# A minibinder on the face of a bacterial four-helix bundle

The binder covers a helical face of a bacterial four-helix bundle protein, where leucines and tyrosines lie among charged side chains. It is a 63-residue minibinder with two helices.

Target sequence: MEKTEYIFDFERLEVYQKSLEFLLSIYRITRPLPREYQFSLADQLRRAGLSILNNLAEGSGKLSKKEKAQFYKTSLNSARECVPMLTVLVREKQIVEGTHQTMREEVVHIANMLGRLIAALE

Starting binder: SDRSRRRFTDREYRRLNRIVEEIVRLRDELASGRQSRRESRRIRSRLSRLMRELRRLLAAVRF

Every structure and outcome here is computed, not measured. Each design makes its swaps in the working design, the best binder so far, and is compared with it.

## The loops and the helix contacts

The first design swaps S to E at position 4 and L to I at position 58. For this variant, binding to the target probably persists about unchanged. The binder's loop residue 4 gives up its contact with target R47. On the second helix, I58 still packs on target L53 and keeps the backbone hydrogen bond to N54, though it no longer packs on N54. The lost contacts seem dispensable, and the working design stays as it is.

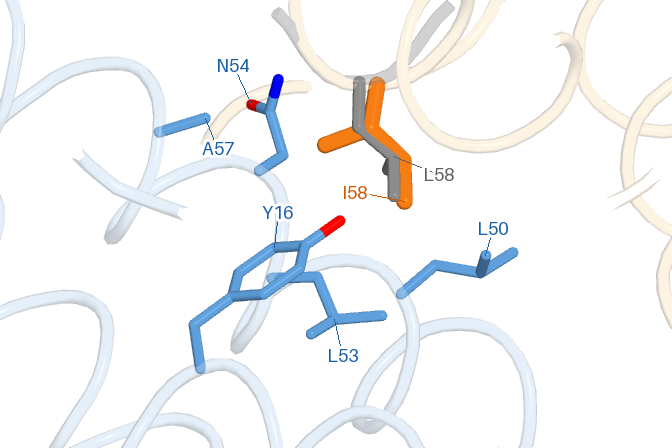
L to I at position 58 near target L53 and N54, with the old side chain gray, the new one orange and target residues blue. The close-ups each come from a single predicted structure, whose polar contacts are dashed; only those that persist from model to model count as bonds in the text.

Following R to M at position 7 and R to I at position 27, the complex is predicted to bind far more weakly. Binder R7, in the opening loop, and R27, on the first helix, form salt bridges with target E58 and E21 respectively. Uncharged replacements cannot: M7 finds no steady partner, and I27 only grazes target L24 and R28. Either lost bridge could matter, and neither swap is kept.

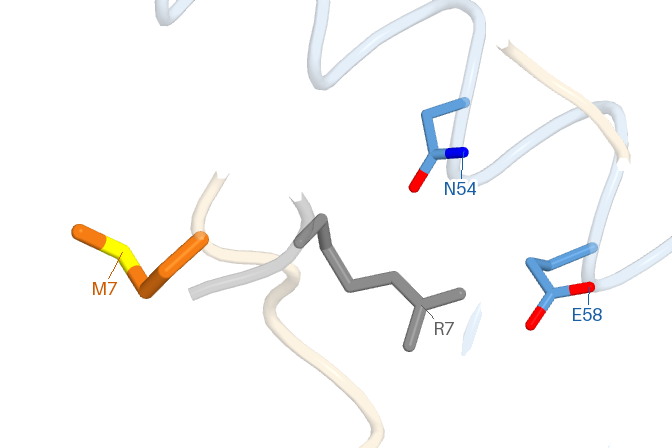
R to M at position 7, with target N54 and E58.

What is modeled next is E to F at position 21 with A to G at position 59, and it appears to enhance binding. On the first helix, binder E21 packs only on target Y27, whereas F21 also reaches R31 and R46. An aromatic ring can lie against both tyrosine and the flat ends of arginines, which may explain the gain. G59 loses the alanine's packing on target F8 and F10, and its own effect cannot be separated. This becomes the working design.

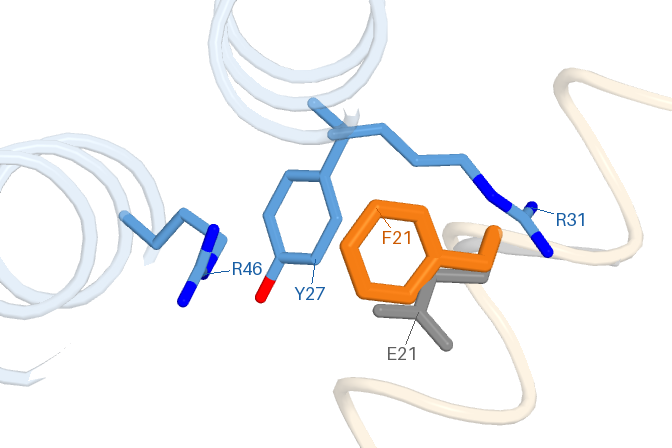
E to F at position 21, with target Y27, R31 and R46.

The modeled complex suggests that V to G at position 20 with D to E at position 28 leaves binding about the same. Binder V20 packs on target L23 and Y27, while glycine hardly meets Y27. Binder residue 28 keeps an acidic group, bridging to target R31 instead of R28. The pose shifts and binder V24 moves from target L24 onto Y27, perhaps compensating for the missing valine. The working design is unchanged.

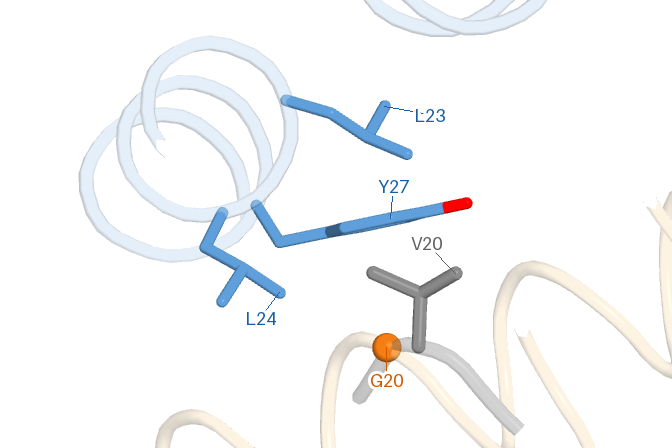
V to G at position 20, with target L23, L24 and Y27.

## The first helix and the chain ends

With L to R at position 16 and N to Y at position 17, binding probably deteriorates sharply. Binder R16 still packs on target L50, but brings a charge to a nonpolar contact. Y17 packs on target Y27 and R46 without the asparagine's hydrogen bond to Y27. The pose shifts and binder F21 loses both of those target residues, so the new ring may be competing with it. The pair is dropped.

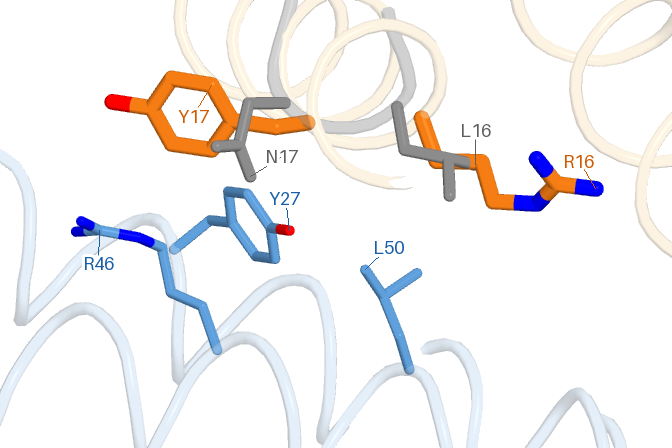
N to Y at position 17 and L to R at position 16, with target Y27, R46 and L50.

Following Y to D at position 13 and F to Y at position 63, predicted binding is severely impaired. Binder Y13 hydrogen-bonds to target D43 and packs on D43, R47 and L50; the short aspartate offers only a salt bridge to R47. At the binder's tail, Y63 loses the phenylalanine's contact with target L13, and the pose shifts. The new bridge seems a poor trade for the lost packing, and the design is set aside.

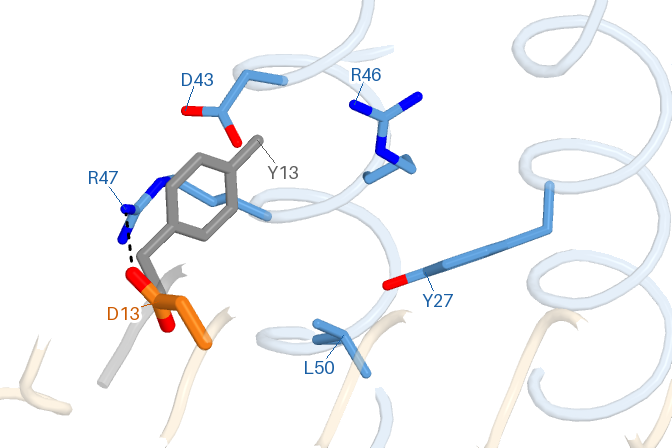
Y to D at position 13, with target D43, R47 and L50.

The next design models R to H at position 5 and R to A at position 62, and it appears to enhance binding. Neither new loop residue touches the target steadily, and the arginines offered little, so direct contacts do not explain the result. Elsewhere, binder A60 and F63 gain packing on target Y16, and binder L58 regains a backbone hydrogen bond to target N54. The tail may simply settle better. Both swaps join the working design.

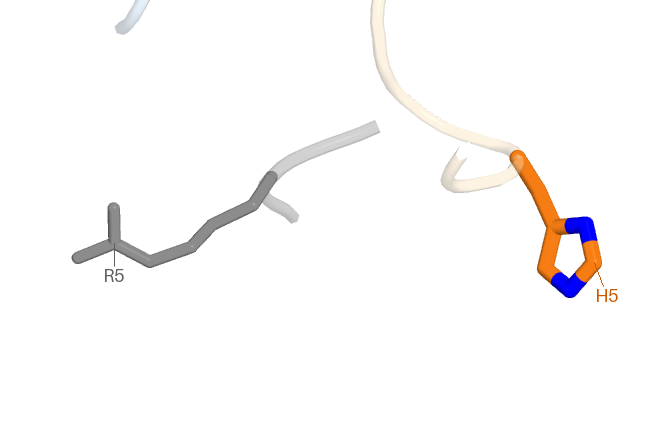
R to H at position 5, with the old binder laid onto the new pose and no target residue close enough to draw.

## The second helix and the leucine contacts

The model suggests that S to R at position 48 with R to E at position 56 loosens binding. Neither position on the second helix holds the target steadily beforehand, and afterward R48 merely brushes target E2. Binder R55 gains a salt bridge to target E11, but binder A60 leaves target Y16 and F63 leaves R12. The cost seems indirect, and the swaps are not kept.

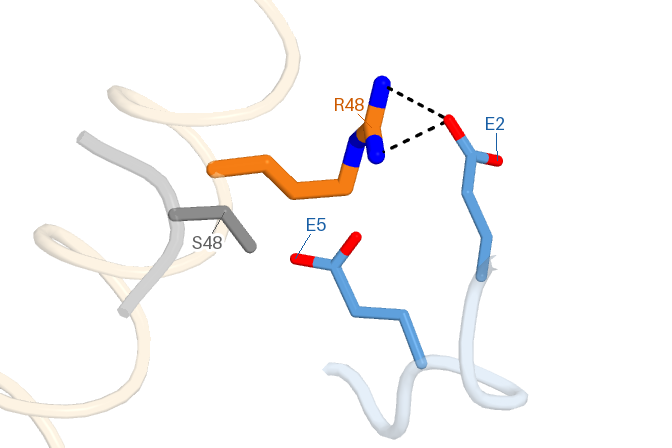
S to R at position 48, with target E2 and E5.

For L to R at position 16 with R to Q at position 27, binding probably falls steeply. Binder R16 again sets a charged side chain against target L50. Q27 hydrogen-bonds to target R28 in place of the salt bridge to E21, and the pose shifts. Both changes echo earlier losses, but their shares remain unclear. The working design stands.

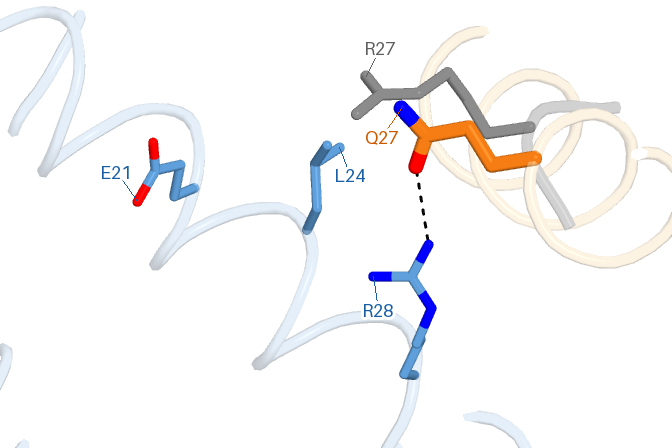
R to Q at position 27, with target E21, L24 and R28.

Following L to A at position 16 and F to Q at position 63, the complex shows weaker predicted binding. Binder A16 still touches target L50, with less nonpolar surface to offer. In the working design, F63 packs on target R12, L13, Y16, A57 and S60; the polar glutamine holds none of them steadily. Losing that broad contact is a plausible cause, and neither swap carries forward.

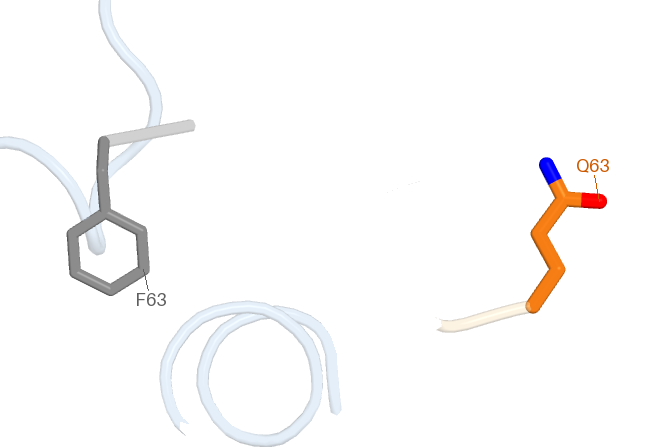
F to Q at position 63, with the old binder laid onto the new pose and no target residue close enough to draw.

Modeling R to E at position 6 with L to E at position 16 appears to impair binding greatly. The binder's loop loses only a glancing contact with target N54 at position 6. E16 still packs on target L50, but the pose shifts and binder F8 comes off N54. As with arginine, a charge beside this leucine is probably costly, since it gives up water without gaining a partner. The design is dropped.

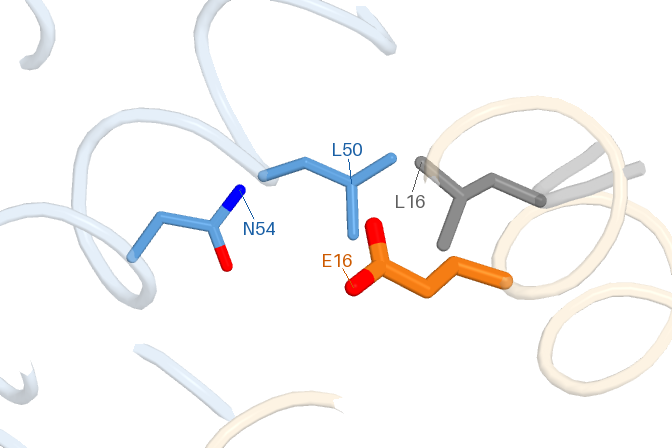
L to E at position 16, with target L50 and N54.

## Around target D43 and Y27

The modeled complex suggests that Y to V at position 13 with V to L at position 20 loosens binding. Binder V13 packs only on target R47, losing L50 and the hydrogen bonds to the side chain and backbone of D43. L20 keeps the valine's partners, target L23 and Y27, although the pose shifts. Valine probably lacks the reach needed at 13, and the working design stays.

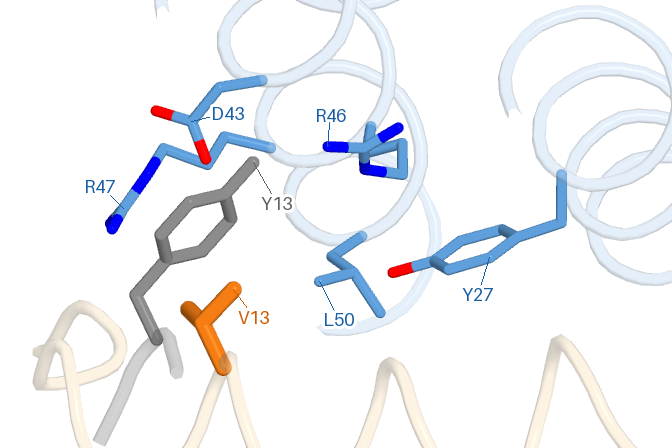
Y to V at position 13, with target D43, R47 and L50.

For V to I at position 20 with F to A at position 63, binding probably deteriorates. Binder I20 retains target L23 and Y27, while A63 loses all the ring's packing. The missing ring is a likely cause, but the larger residue at 20 may contribute: as with leucine there, the pose shifts and binder M51 leaves target L20. Neither swap is kept.

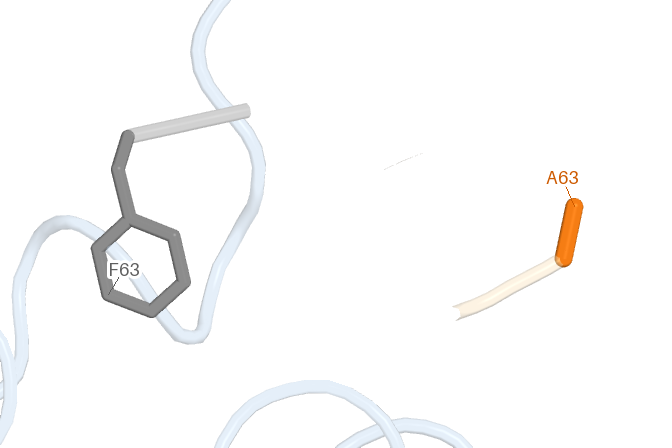
F to A at position 63, with the old binder laid onto the new pose and no target residue close enough to draw.

Following Y to R at position 13 and F to R at position 21, predicted binding is far worse. No reliable pose emerges, so the new contacts cannot be read. The swaps replace two binder rings that lie against target R47, R31 and R46, and repulsion between like charges is a reasonable guess. The design is set aside.

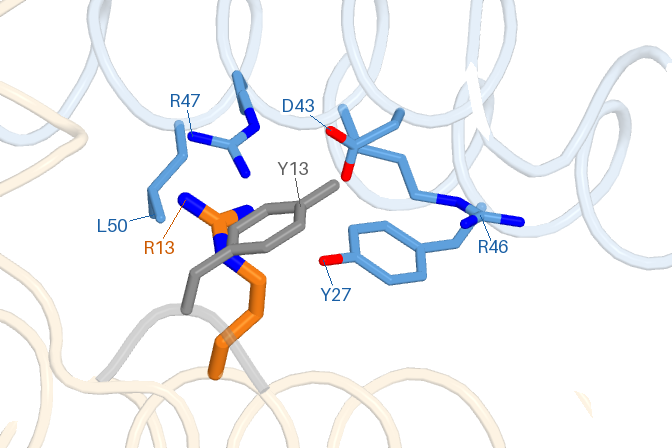
Y to R at position 13, with target D43, R46 and R47.

Modeled together, V to T at position 20 and V to A at position 24 appear to impair binding severely. Binder T20 keeps target L23 and Y27 but brings a hydroxyl to that patch. A24 scarcely reaches target L24 and R28, on which the valine packs. Since glycine at 20 is tolerated in another pairing, suspicion leans toward position 24, though the hydroxyl may also cost something. The working design is unchanged.

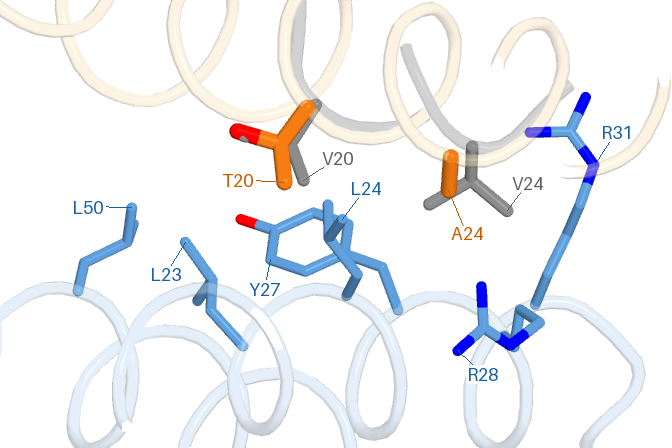
V to T at position 20 and V to A at position 24, with target L23, L24, Y27 and R28.

The model suggests that N to Q at position 17 with F to A at position 21 greatly loosens binding. The longer binder Q17 packs on target Y27 but loses the hydrogen bond. A21 only skims target Y27 and R31 and no longer reaches R46, and the pose shifts. Both swaps appear to weaken the grip around Y27, and neither is kept.

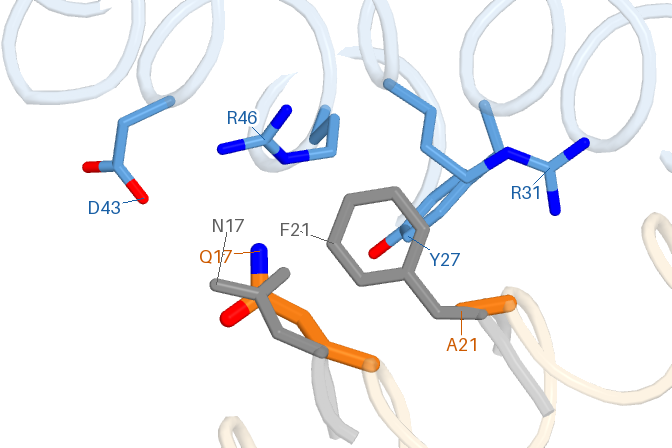
N to Q at position 17 and F to A at position 21, with target Y27, R31 and R46.

## The whole interface

The best design overall carries R to H at position 5, E to F at position 21, A to G at position 59 and R to A at position 62. It is predicted to bind better than the starting binder, with a confidently modeled interface.

Final binder: SDRSHRRFTDREYRRLNRIVFEIVRLRDELASGRQSRRESRRIRSRLSRLMRELRRLLGAVAF

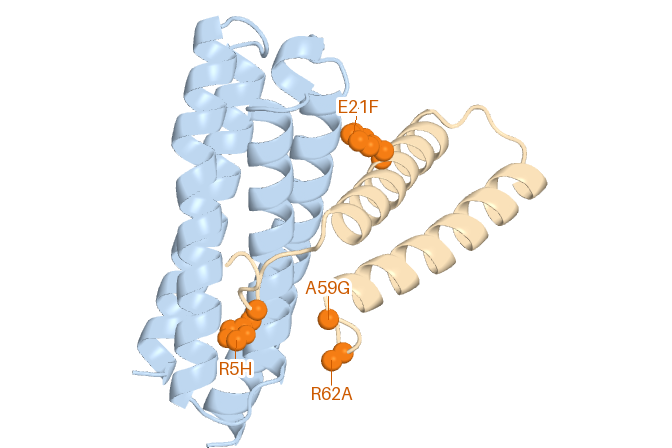
The final complex, with the target pale blue, the binder pale orange and side chains that differ from the start as orange spheres.

Because the swaps come in pairs, preferences at single positions are inferences. The predictions favor three binder rings: Y13 to hydrogen-bond to target D43 and cover R47 and L50, F21 against target Y27, R31 and R46, and F63 on the patch around target L13 and Y16. Between them, they favor nonpolar binder L16 on target L50 and V24 on target L24 and R28. Valine suits binder position 20, where glycine can be tolerated and larger residues show no benefit.

Among polar contacts, the predictions favor binder N17 hydrogen-bonding to target Y27, binder R27 paired with target E21, and an acid at binder position 28 facing target R28 or R31. Binder R7 may also be worth keeping. They disfavor charges at binder positions 13 and 16, arginine at 21, smaller replacements for the rings or V24, and changes that unseat the tail from target Y16.